# A nanobody on the helical face of nitrogen regulatory protein P-II

The surface covered by this nanobody was made of two helices and their adjoining loops on nitrogen regulatory protein P-II from Nitrospirota. The helices offered acidic side chains among alanines and leucines, while the loops added glycines, histidines and a proline. All structures and binding effects described here were predicted by computation, and none is an experimental observation.

Target sequence: MKMLHIVCGKGLEDEIVALFNKLGIKGYTVISGVGGRGVTGTVPASNSLTNHGTNTLFMVALGYEATFLPQIVTALKELRANHIQGHDDRQIPLKVFLQPCEIIM

Starting nanobody: DVQLVESGGGLVQAGGSLRLSCAASGFTFSRYIMYWGRQAPGKGREWVSFITPRSLIIAYASSVKGRFTISRDNAKNTLYLQMNNLKPEDTALYYCAKKSLGYDGLFYLSWGQGTQVTVSS

Backbone model:
């Protein structure tokens, strides 16, 4: 099984949730108000009130839903590409990681 | 200059239908996520629906799901909202918007002027 990690800017939350609903992904963990820093891009949200444009972390354990992983990856790539209008790819506030995992209980 | 011009609003009886249009210019319409939002008198603006450039992701506010349908025609640079089974609670000024990423890394919505929808009992 796989653990999908999505780190997105707050402005992408609704689009990520809409994707999950479309694909029938019912179980995920959301952590809001997450700080972070880009190495080459966006200023981290941790140092002022104007930085309440924080990140959101989604964690999704993919059991049988991993059979839809190509569809999920394609949709996330399209979502990321939708925001490249005149920006460096590294400025897009969407990072996606995939990790092998096991459910213990 | 980005221009978003809504049309198709009007007065309609409860249970009726309207189709809203949003004519877009001044940007590459086919590359942007587009929104419909609304603002009822004395209330804040709320989002109603959005649609991604290739229509692969579509979402609705719970209050309109099953009654409203968003669509886009990228060849005509036009966004649509089909509103069926309208209720008095749907009375609002309806706006379309373009979603953009700012150079500050934050997202912004650029709104049109709006078109009035009034649903009578």
């Amino acid at each position: 099984m796989k653990m999908l990690h999505i780190v997105c800017g707050k402005g992408l939350e609704d689009e990520i949730v809409a994707l999950f609903n479309k694909l029938g992904i019912k179980g995920y963990t959301v952590i809001s108000g997450v700080g972070g820093r880009g190495v080459t891009g966006t200023v981290p949200a941790s140092n002022s009130l104007t930085n309440h444009g924080t990140n959101t972390l989604f964690m999704v354990a993919l059991g049988y839903e991993a059979t839809f992983l190509p569809q999920i990856v394609t949709a996330l790539k399209e979502l990321r590409a939708n925001h490249i209008q005149g920006h460096d790819d590294r400025q897009i506030p969407l990072k996606v990681f995939l990790q092998p995992c096991e459910i213990i209980m | 200059d980005v221009q978003l011009v809504e049309s198709g609003g009007g007065l309609v009886q409860a249970g009726g239908s309207l189709r809203l249009s949003c004519a877009a210019s001044g940007f590459t319409f086919s590359r942007y996520i587009m929104y419909w939002g609304r603002q009822a008198p004395g209330k804040g603006r709320e989002w109603v629906s959005f649609i991604t450039p290739r229509s692969l992701i579509i979402a609705y506010a719970s209050s309109v799901k099953g009654r409203f349908t968003i669509s886009r025609d990228n060849a005509k640079n036009t966004l649509y909202l089909q509103m069926n089974n309208l209720k008095p609670e749907d009375t609002a000024l309806y706006y379309c918007a373009k979603k953009s990423l700012g150079y500050d890394g934050l997202f912004y919505l650029s709104w049109g002027q709006g078109t009035q929808v009034t649903v009578s009992s």

Residues are numbered sequentially along each chain, without an antibody numbering scheme. One target helix carried D14, E15, A18, L19 and K22, and the other A75, E78, L79 and N82. The nanobody met them and the nearby loops mainly through its three variable loops, CDR1, CDR2 and CDR3. Each round edited the running best, initially the starting nanobody, and was judged against it.

## Around target E15

Round 1 made the edit F50Y in CDR2, where the phenylalanine lay against target D14, E15 and A18. Predicted binding was much weaker, and the edit was dropped. The variant could not be placed reliably on the target, so its contacts were unknown. Tyrosine adds only a hydroxyl, which suggested that this spot had little tolerance for a buried polar group.

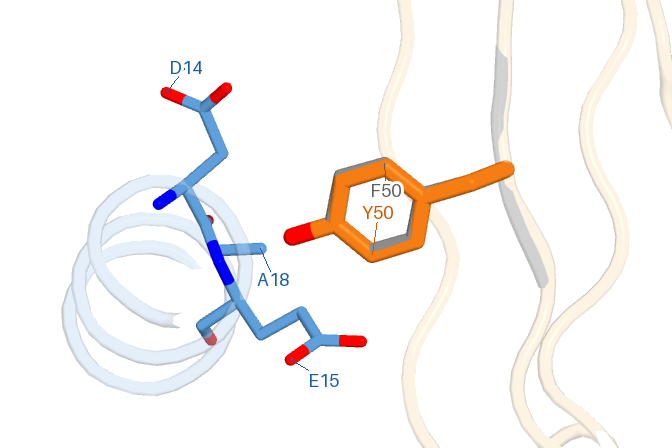
F50Y laid onto the earlier pose beside target D14, E15 and A18, with the old side chain gray, the new one orange and target residues blue. In every panel, a dashed line is a polar contact in that particular model; the description keeps to bonds found in a majority of the models.

Round 2 tried K99L in CDR3. The lysine formed a salt bridge with target E15, hydrogen-bonded to the backbone of G11 and touched H83. The edit was expected to reduce affinity sharply, so lysine stayed. No dependable complex emerged, but leucine can supply neither a charge nor a side-chain hydrogen bond, and losing both was the likely cost.

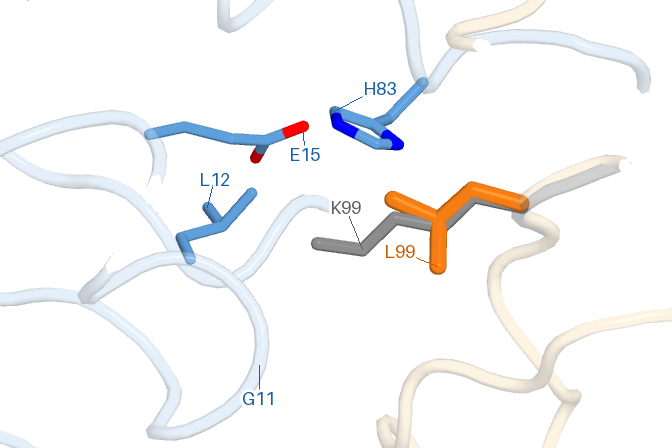
K99L overlaid on the earlier pose, with target G11, L12, E15 and H83.

Round 3 combined R31Q, K99M and L101K. Binder R31 rested on target Q85, and K99 linked target G11 and E15. Binder L101 touched target H87, I92 and P93, with a hydrogen bond from its backbone to H87. Together the edits gave far weaker predicted binding, and none was kept. The binding arrangement was uncertain. Removing the amine at position 99 may have been enough, although the three effects could not be separated.

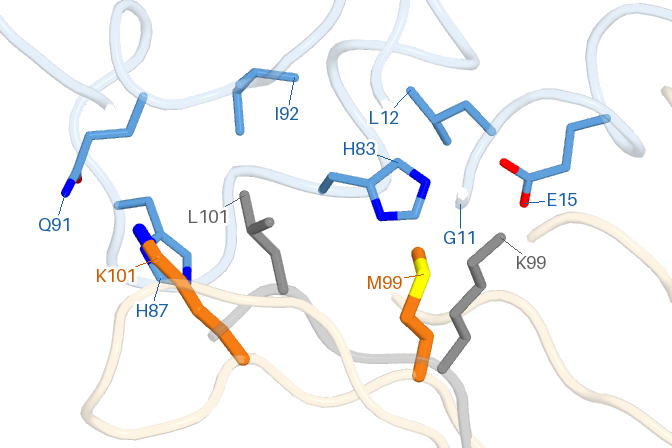
K99M and L101K on the earlier pose, near target G11, E15, H83, H87 and I92.

In round 4, I33Y replaced a CDR1 isoleucine that sat against target E15 and N82. Predicted binding fell steeply, and the running best was unchanged. With no trustworthy structure to inspect, a reasonable guess was that the space between the two helices suited a compact side chain and could not take a ring.

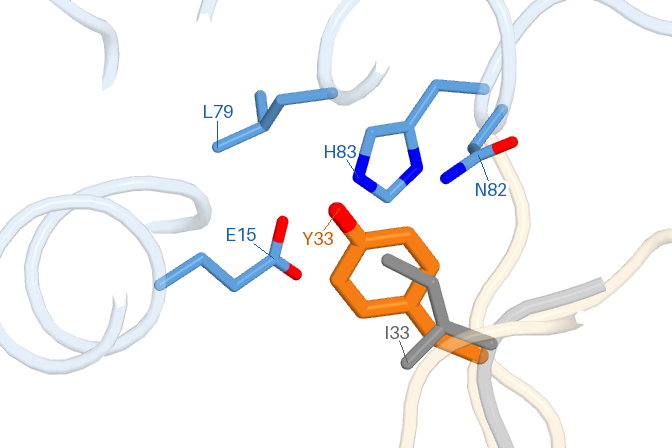
I33Y with target E15, L79, N82 and H83.

Round 5 changed the same isoleucine, beside target E15 and N82, with I33K. This edit was expected to reduce affinity greatly and was discarded. The model settled on no clear placement. A nearby glutamate does not guarantee a salt bridge, and the long lysine may have sacrificed a close fit without bringing its charge to a useful place.

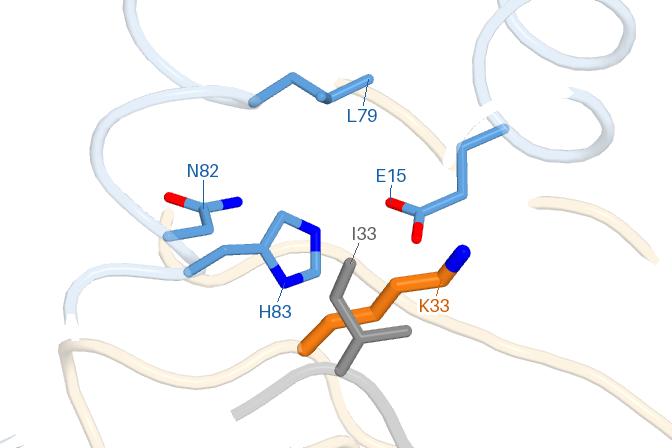
I33K among target E15, L79, N82 and H83.

## From the rim to the helices

Round 6 made R31K, exchanging the CDR1 arginine that leaned on target Q85. Predicted binding was about the same, and the running best kept its arginine. The lysine still touched Q85, although binder Y32 no longer did. This peripheral contact apparently did not depend on arginine's particular shape.

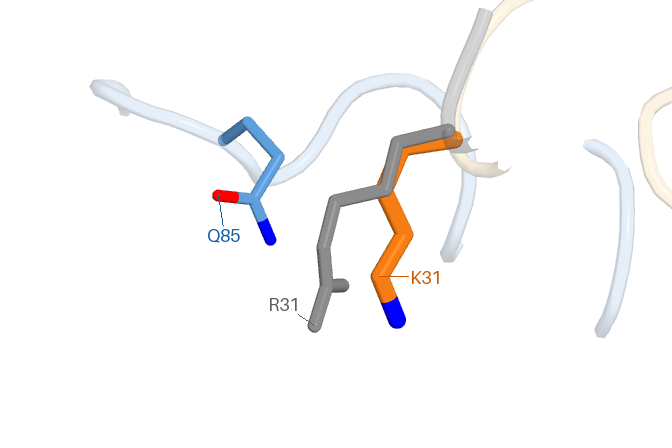
R31K next to target Q85.

The edit in round 7 was I57Y, at a CDR2 residue nestled against target A18 and L19. Predicted binding was weaker, so isoleucine remained. The variant's position on the target was unresolved, but a small aliphatic patch plausibly suited isoleucine better than a broad ring with a polar tip.

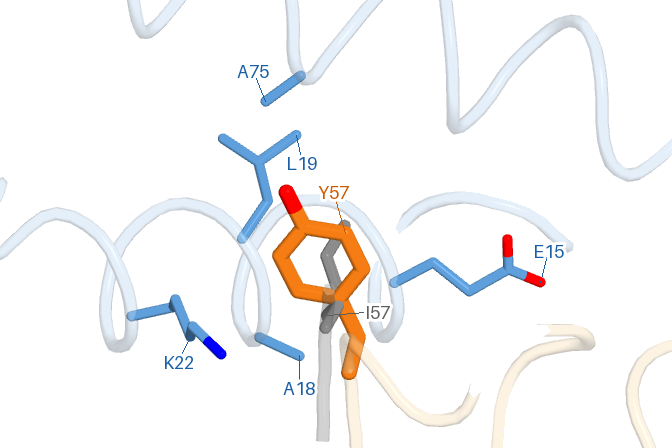
I57Y with target E15, A18, L19, K22 and A75.

Round 8 returned to the binder phenylalanine over target D14, E15 and A18 with F50K. A large reduction in affinity was expected, and the edit was rejected. No contacts could be assigned with confidence. Despite the two acids nearby, both tyrosine and lysine had now fared poorly, suggesting that the position needed a wholly nonpolar surface against the helix.

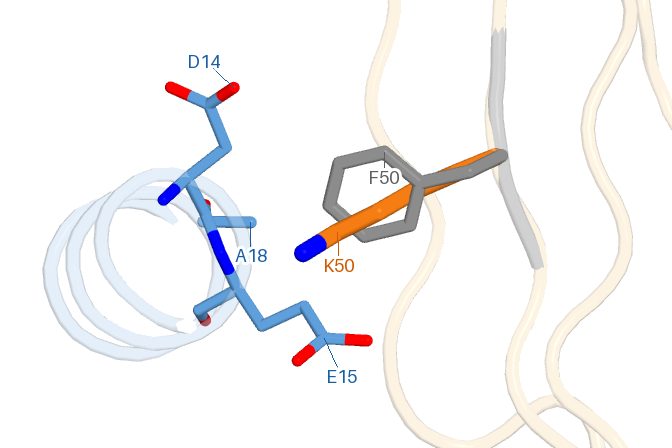
F50K superimposed on the earlier pose, facing target D14, E15 and A18.

Round 9 tested K99R, replacing the lysine that contacted target G11, E15 and H83. Predicted binding was much weaker, and lysine was retained. The arginine variant had no reliable binding mode. Positive charge alone was evidently insufficient: the larger, flat guanidinium group probably could not serve both E15 and the G11 backbone as lysine's small amine did.

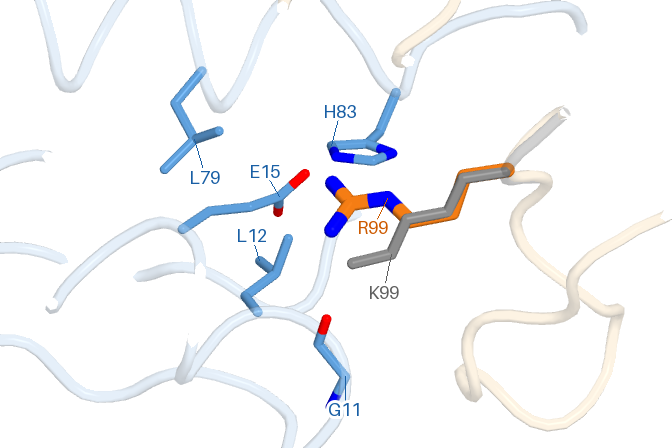
K99R set on the earlier pose, with target G11, L12, E15, L79 and H83.

## Target E78 and the surrounding surface

Round 10 introduced P53Q in CDR2, where the proline touched target N82. The edit was expected to enhance affinity, and this variant became the running best. The glutamine lay against target E78 and hydrogen-bonded to its backbone, a bond that proline's side chain cannot make and a likely source of the gain. Elsewhere, binder R31 and Y32 gained contact with target H83, and binder I57 with target A75. The salt bridge from binder R54 to E78 disappeared, as did the contacts of binder Y32 with target Q85 and binder K99 with H83.

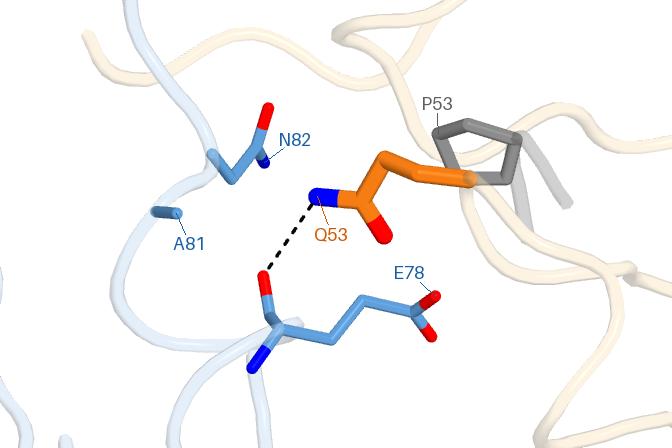
P53Q beside target E78, A81 and N82.

With Q53 in place, round 11 made T52K at the neighboring threonine, which hydrogen-bonded to target E78. Predicted binding was far weaker, and the edit was set aside. Although lysine could in principle pair with glutamate, no convincing complex formed in the model. The position probably had room only for a short hydrogen-bond donor.

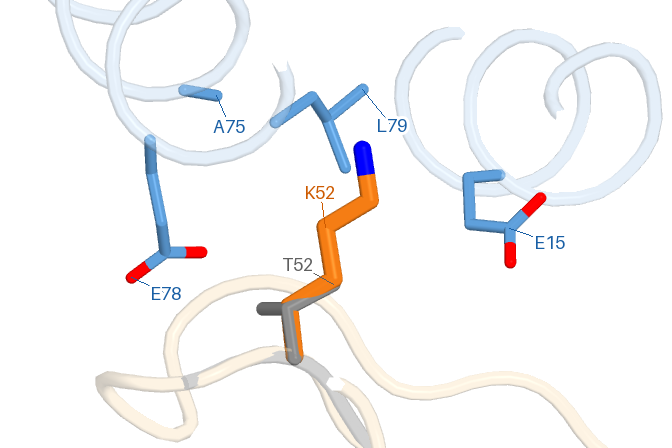
T52K laid over the earlier pose, with target E15, A75, E78 and L79.

Round 12 tried K99P, at the lysine still bonded to target E15 and the G11 backbone. This was expected to reduce affinity severely and was not carried forward. The variant's contacts could not be determined. Like the other replacements here, proline lacked lysine's well-placed amine, and it may also have distorted the base of CDR3.

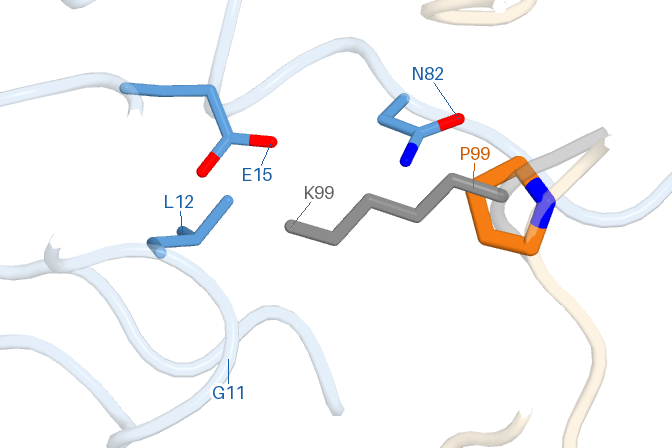
K99P on the earlier pose, near target G11, L12, E15 and N82.

In round 13, D104L changed a CDR3 aspartate that only grazed target A45. Predicted binding became much weaker, so aspartate stayed. The leucine found no consistent partner on the target, and binder Y103 lost its contact with target H87. These small changes did not explain so large an effect, though the aspartate may have helped to shape the loop.

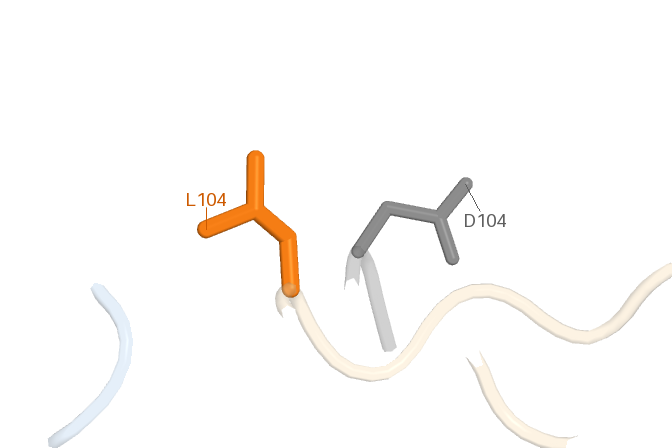
D104L, with no target residue close enough to be drawn.

Round 14 made T52Y, again replacing the threonine bonded to target E78. The edit was expected to reduce affinity by a wide margin and was dropped. It yielded no secure placement. Tyrosine retains a hydroxyl but holds it much farther from the backbone, so this result, like that for lysine, pointed to a limit on size.

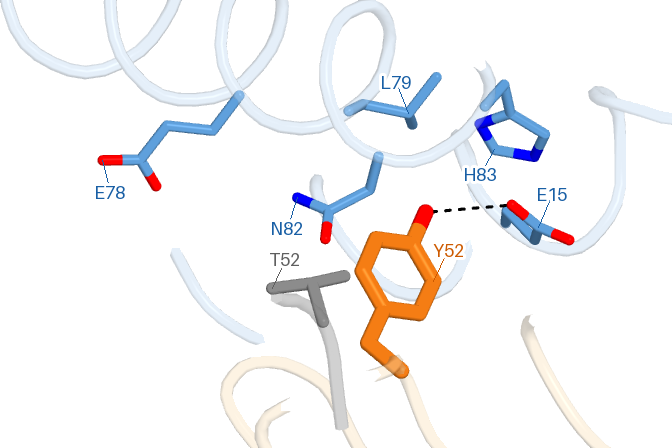
T52Y among target E15, E78, L79, N82 and H83.

Round 15 tested I33M, at the isoleucine resting on target E15. Much weaker binding was predicted, leaving the running best as it was. The model could not position this variant confidently. Because methionine is also nonpolar, the three replacements at this position together suggested that isoleucine's short, branched shape mattered.

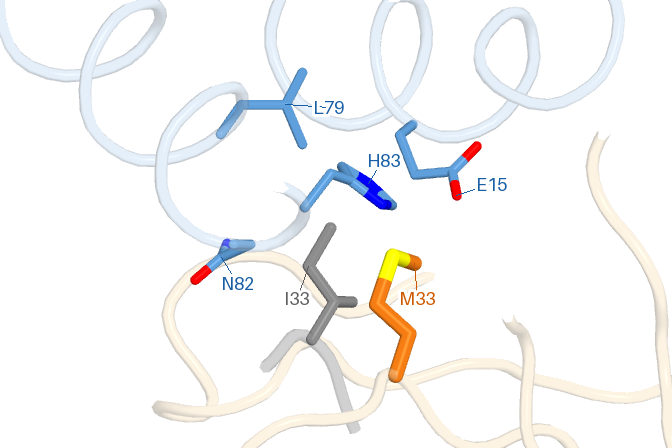
I33M beside target E15, L79, N82 and H83.

## The loop at target G11 and the edges of the site

Round 16 made F107W in CDR3, where the phenylalanine lay on target G11, L12 and P93. Predicted binding was stronger, and W107 joined Q53 in the running best. Tryptophan kept those contacts, reached target G9 and N82, and formed a backbone-to-backbone hydrogen bond with target K10. Glycines leave the main chain exposed, and the broader ring probably covered that surface more fully.

Other contacts shifted too. Binder Y32 hydrogen-bonded to target H83, binder R54 recovered its salt bridge with target E78, and binder K99 settled against target E15. Packing was lost between binder R31, I57 and L101 and target H83, A75 and I84, respectively.

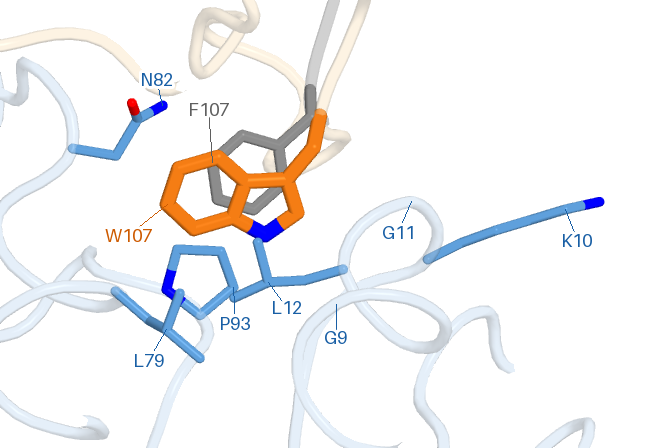
F107W with target G9, K10, G11, L12, N82 and P93.

Round 17 followed with W107Y, replacing the ring that spanned target G9, G11, L12, N82 and P93 while its backbone bonded to K10. The edit was expected to reduce affinity, and tryptophan was kept. Tyrosine touched target G11, L12, H83 and P93, but lacked the G9 and N82 contacts and the K10 bond. Binder Y32 lost its bond to H83, and binder L106 its contact with K10. New contacts from binder I57 to target A75 and binder L101 to target I92 apparently did not make up for the smaller ring.

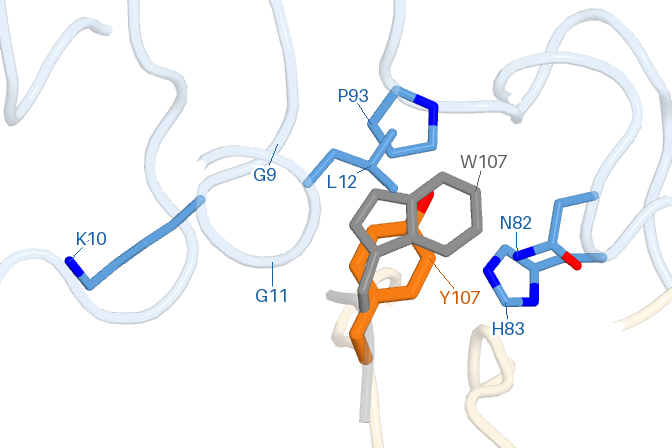
W107Y against target G9, K10, G11, L12, H83 and P93.

Round 18 combined R31A, L56I and L106I. Binder R31 shared a backbone-to-backbone hydrogen bond with target H83. Binder L56 touched target E78 and bonded through its backbone to K22, while binder L106 rested on target K10. Predicted binding was stronger, and all three edits entered the running best.

The new A31 only brushed target A81 and N82. Binder I56 preserved the leucine's contacts and added target A75, I106 stayed on K10, and the binder's framework residue W47 gained contact with target D14. A closer fit at position 56 or a smaller side chain at the rim might have helped, but no edit was tested alone, so the gain belonged to the set.

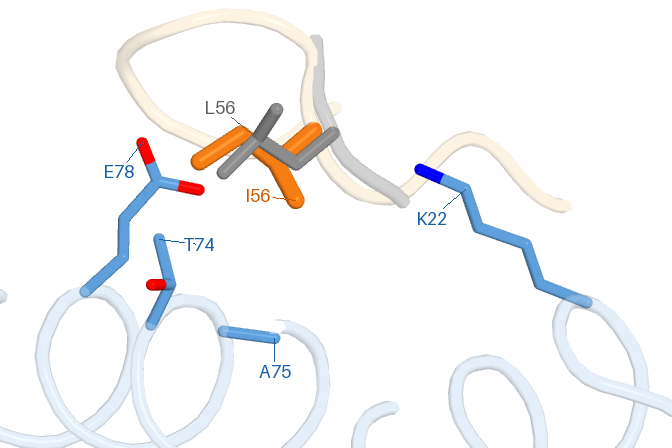
L56I with target K22, T74, A75 and E78.

## The whole interface

The overall best design came from round 18 and carried R31A, P53Q, L56I, L106I and F107W. Its predicted binding was far stronger than that of the starting nanobody, although the modelled interface was only moderately certain.

Final nanobody: DVQLVESGGGLVQAGGSLRLSCAASGFTFSAYIMYWGRQAPGKGREWVSFITQRSIIIAYASSVKGRFTISRDNAKNTLYLQMNNLKPEDTALYYCAKKSLGYDGIWYLSWGQGTQVTVSS

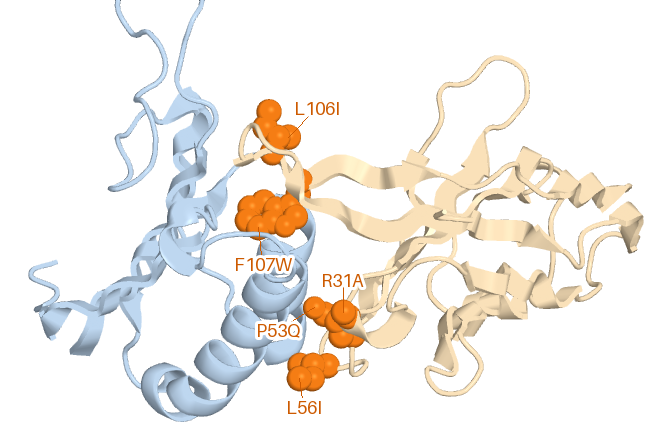
The whole final complex, with the target pale blue, the binder pale orange and side chains that differ from the start as orange spheres.

The predictions favored a closely fitted core around target E15. It needed lysine at binder position 99 to link E15 with the G11 backbone, a compact branched isoleucine at 33 and a nonpolar phenylalanine ring at 50. In the final model, binder Y35 and W47 added hydrogen bonds to target E15 and D14, respectively, though neither position was varied.

Around target E78, the predictions favored polar partners on the binder: a short threonine at 52 and a glutamine at 53 that reached the target backbone, alongside the salt bridge from the untested R54. Isoleucine at binder position 57 suited the aliphatic patch at target A18 and L19, and tryptophan at 107 covered the glycine-rich turn better than either smaller ring. Binder position 31 appeared permissive, and isoleucines at 56 and 106 were accommodated.

The edits to avoid, by these predictions, were longer or bulkier side chains at binder positions 33, 52 and 57, polar groups at 50, and any of the tested replacements for K99, even arginine. Leucine in place of binder D104 was also disfavored, although that residue hardly met the target. Acidic as this surface was, new lysines beside its acids did not improve predicted binding, which appeared to depend more on shape and well-placed hydrogen bonds than on added charge.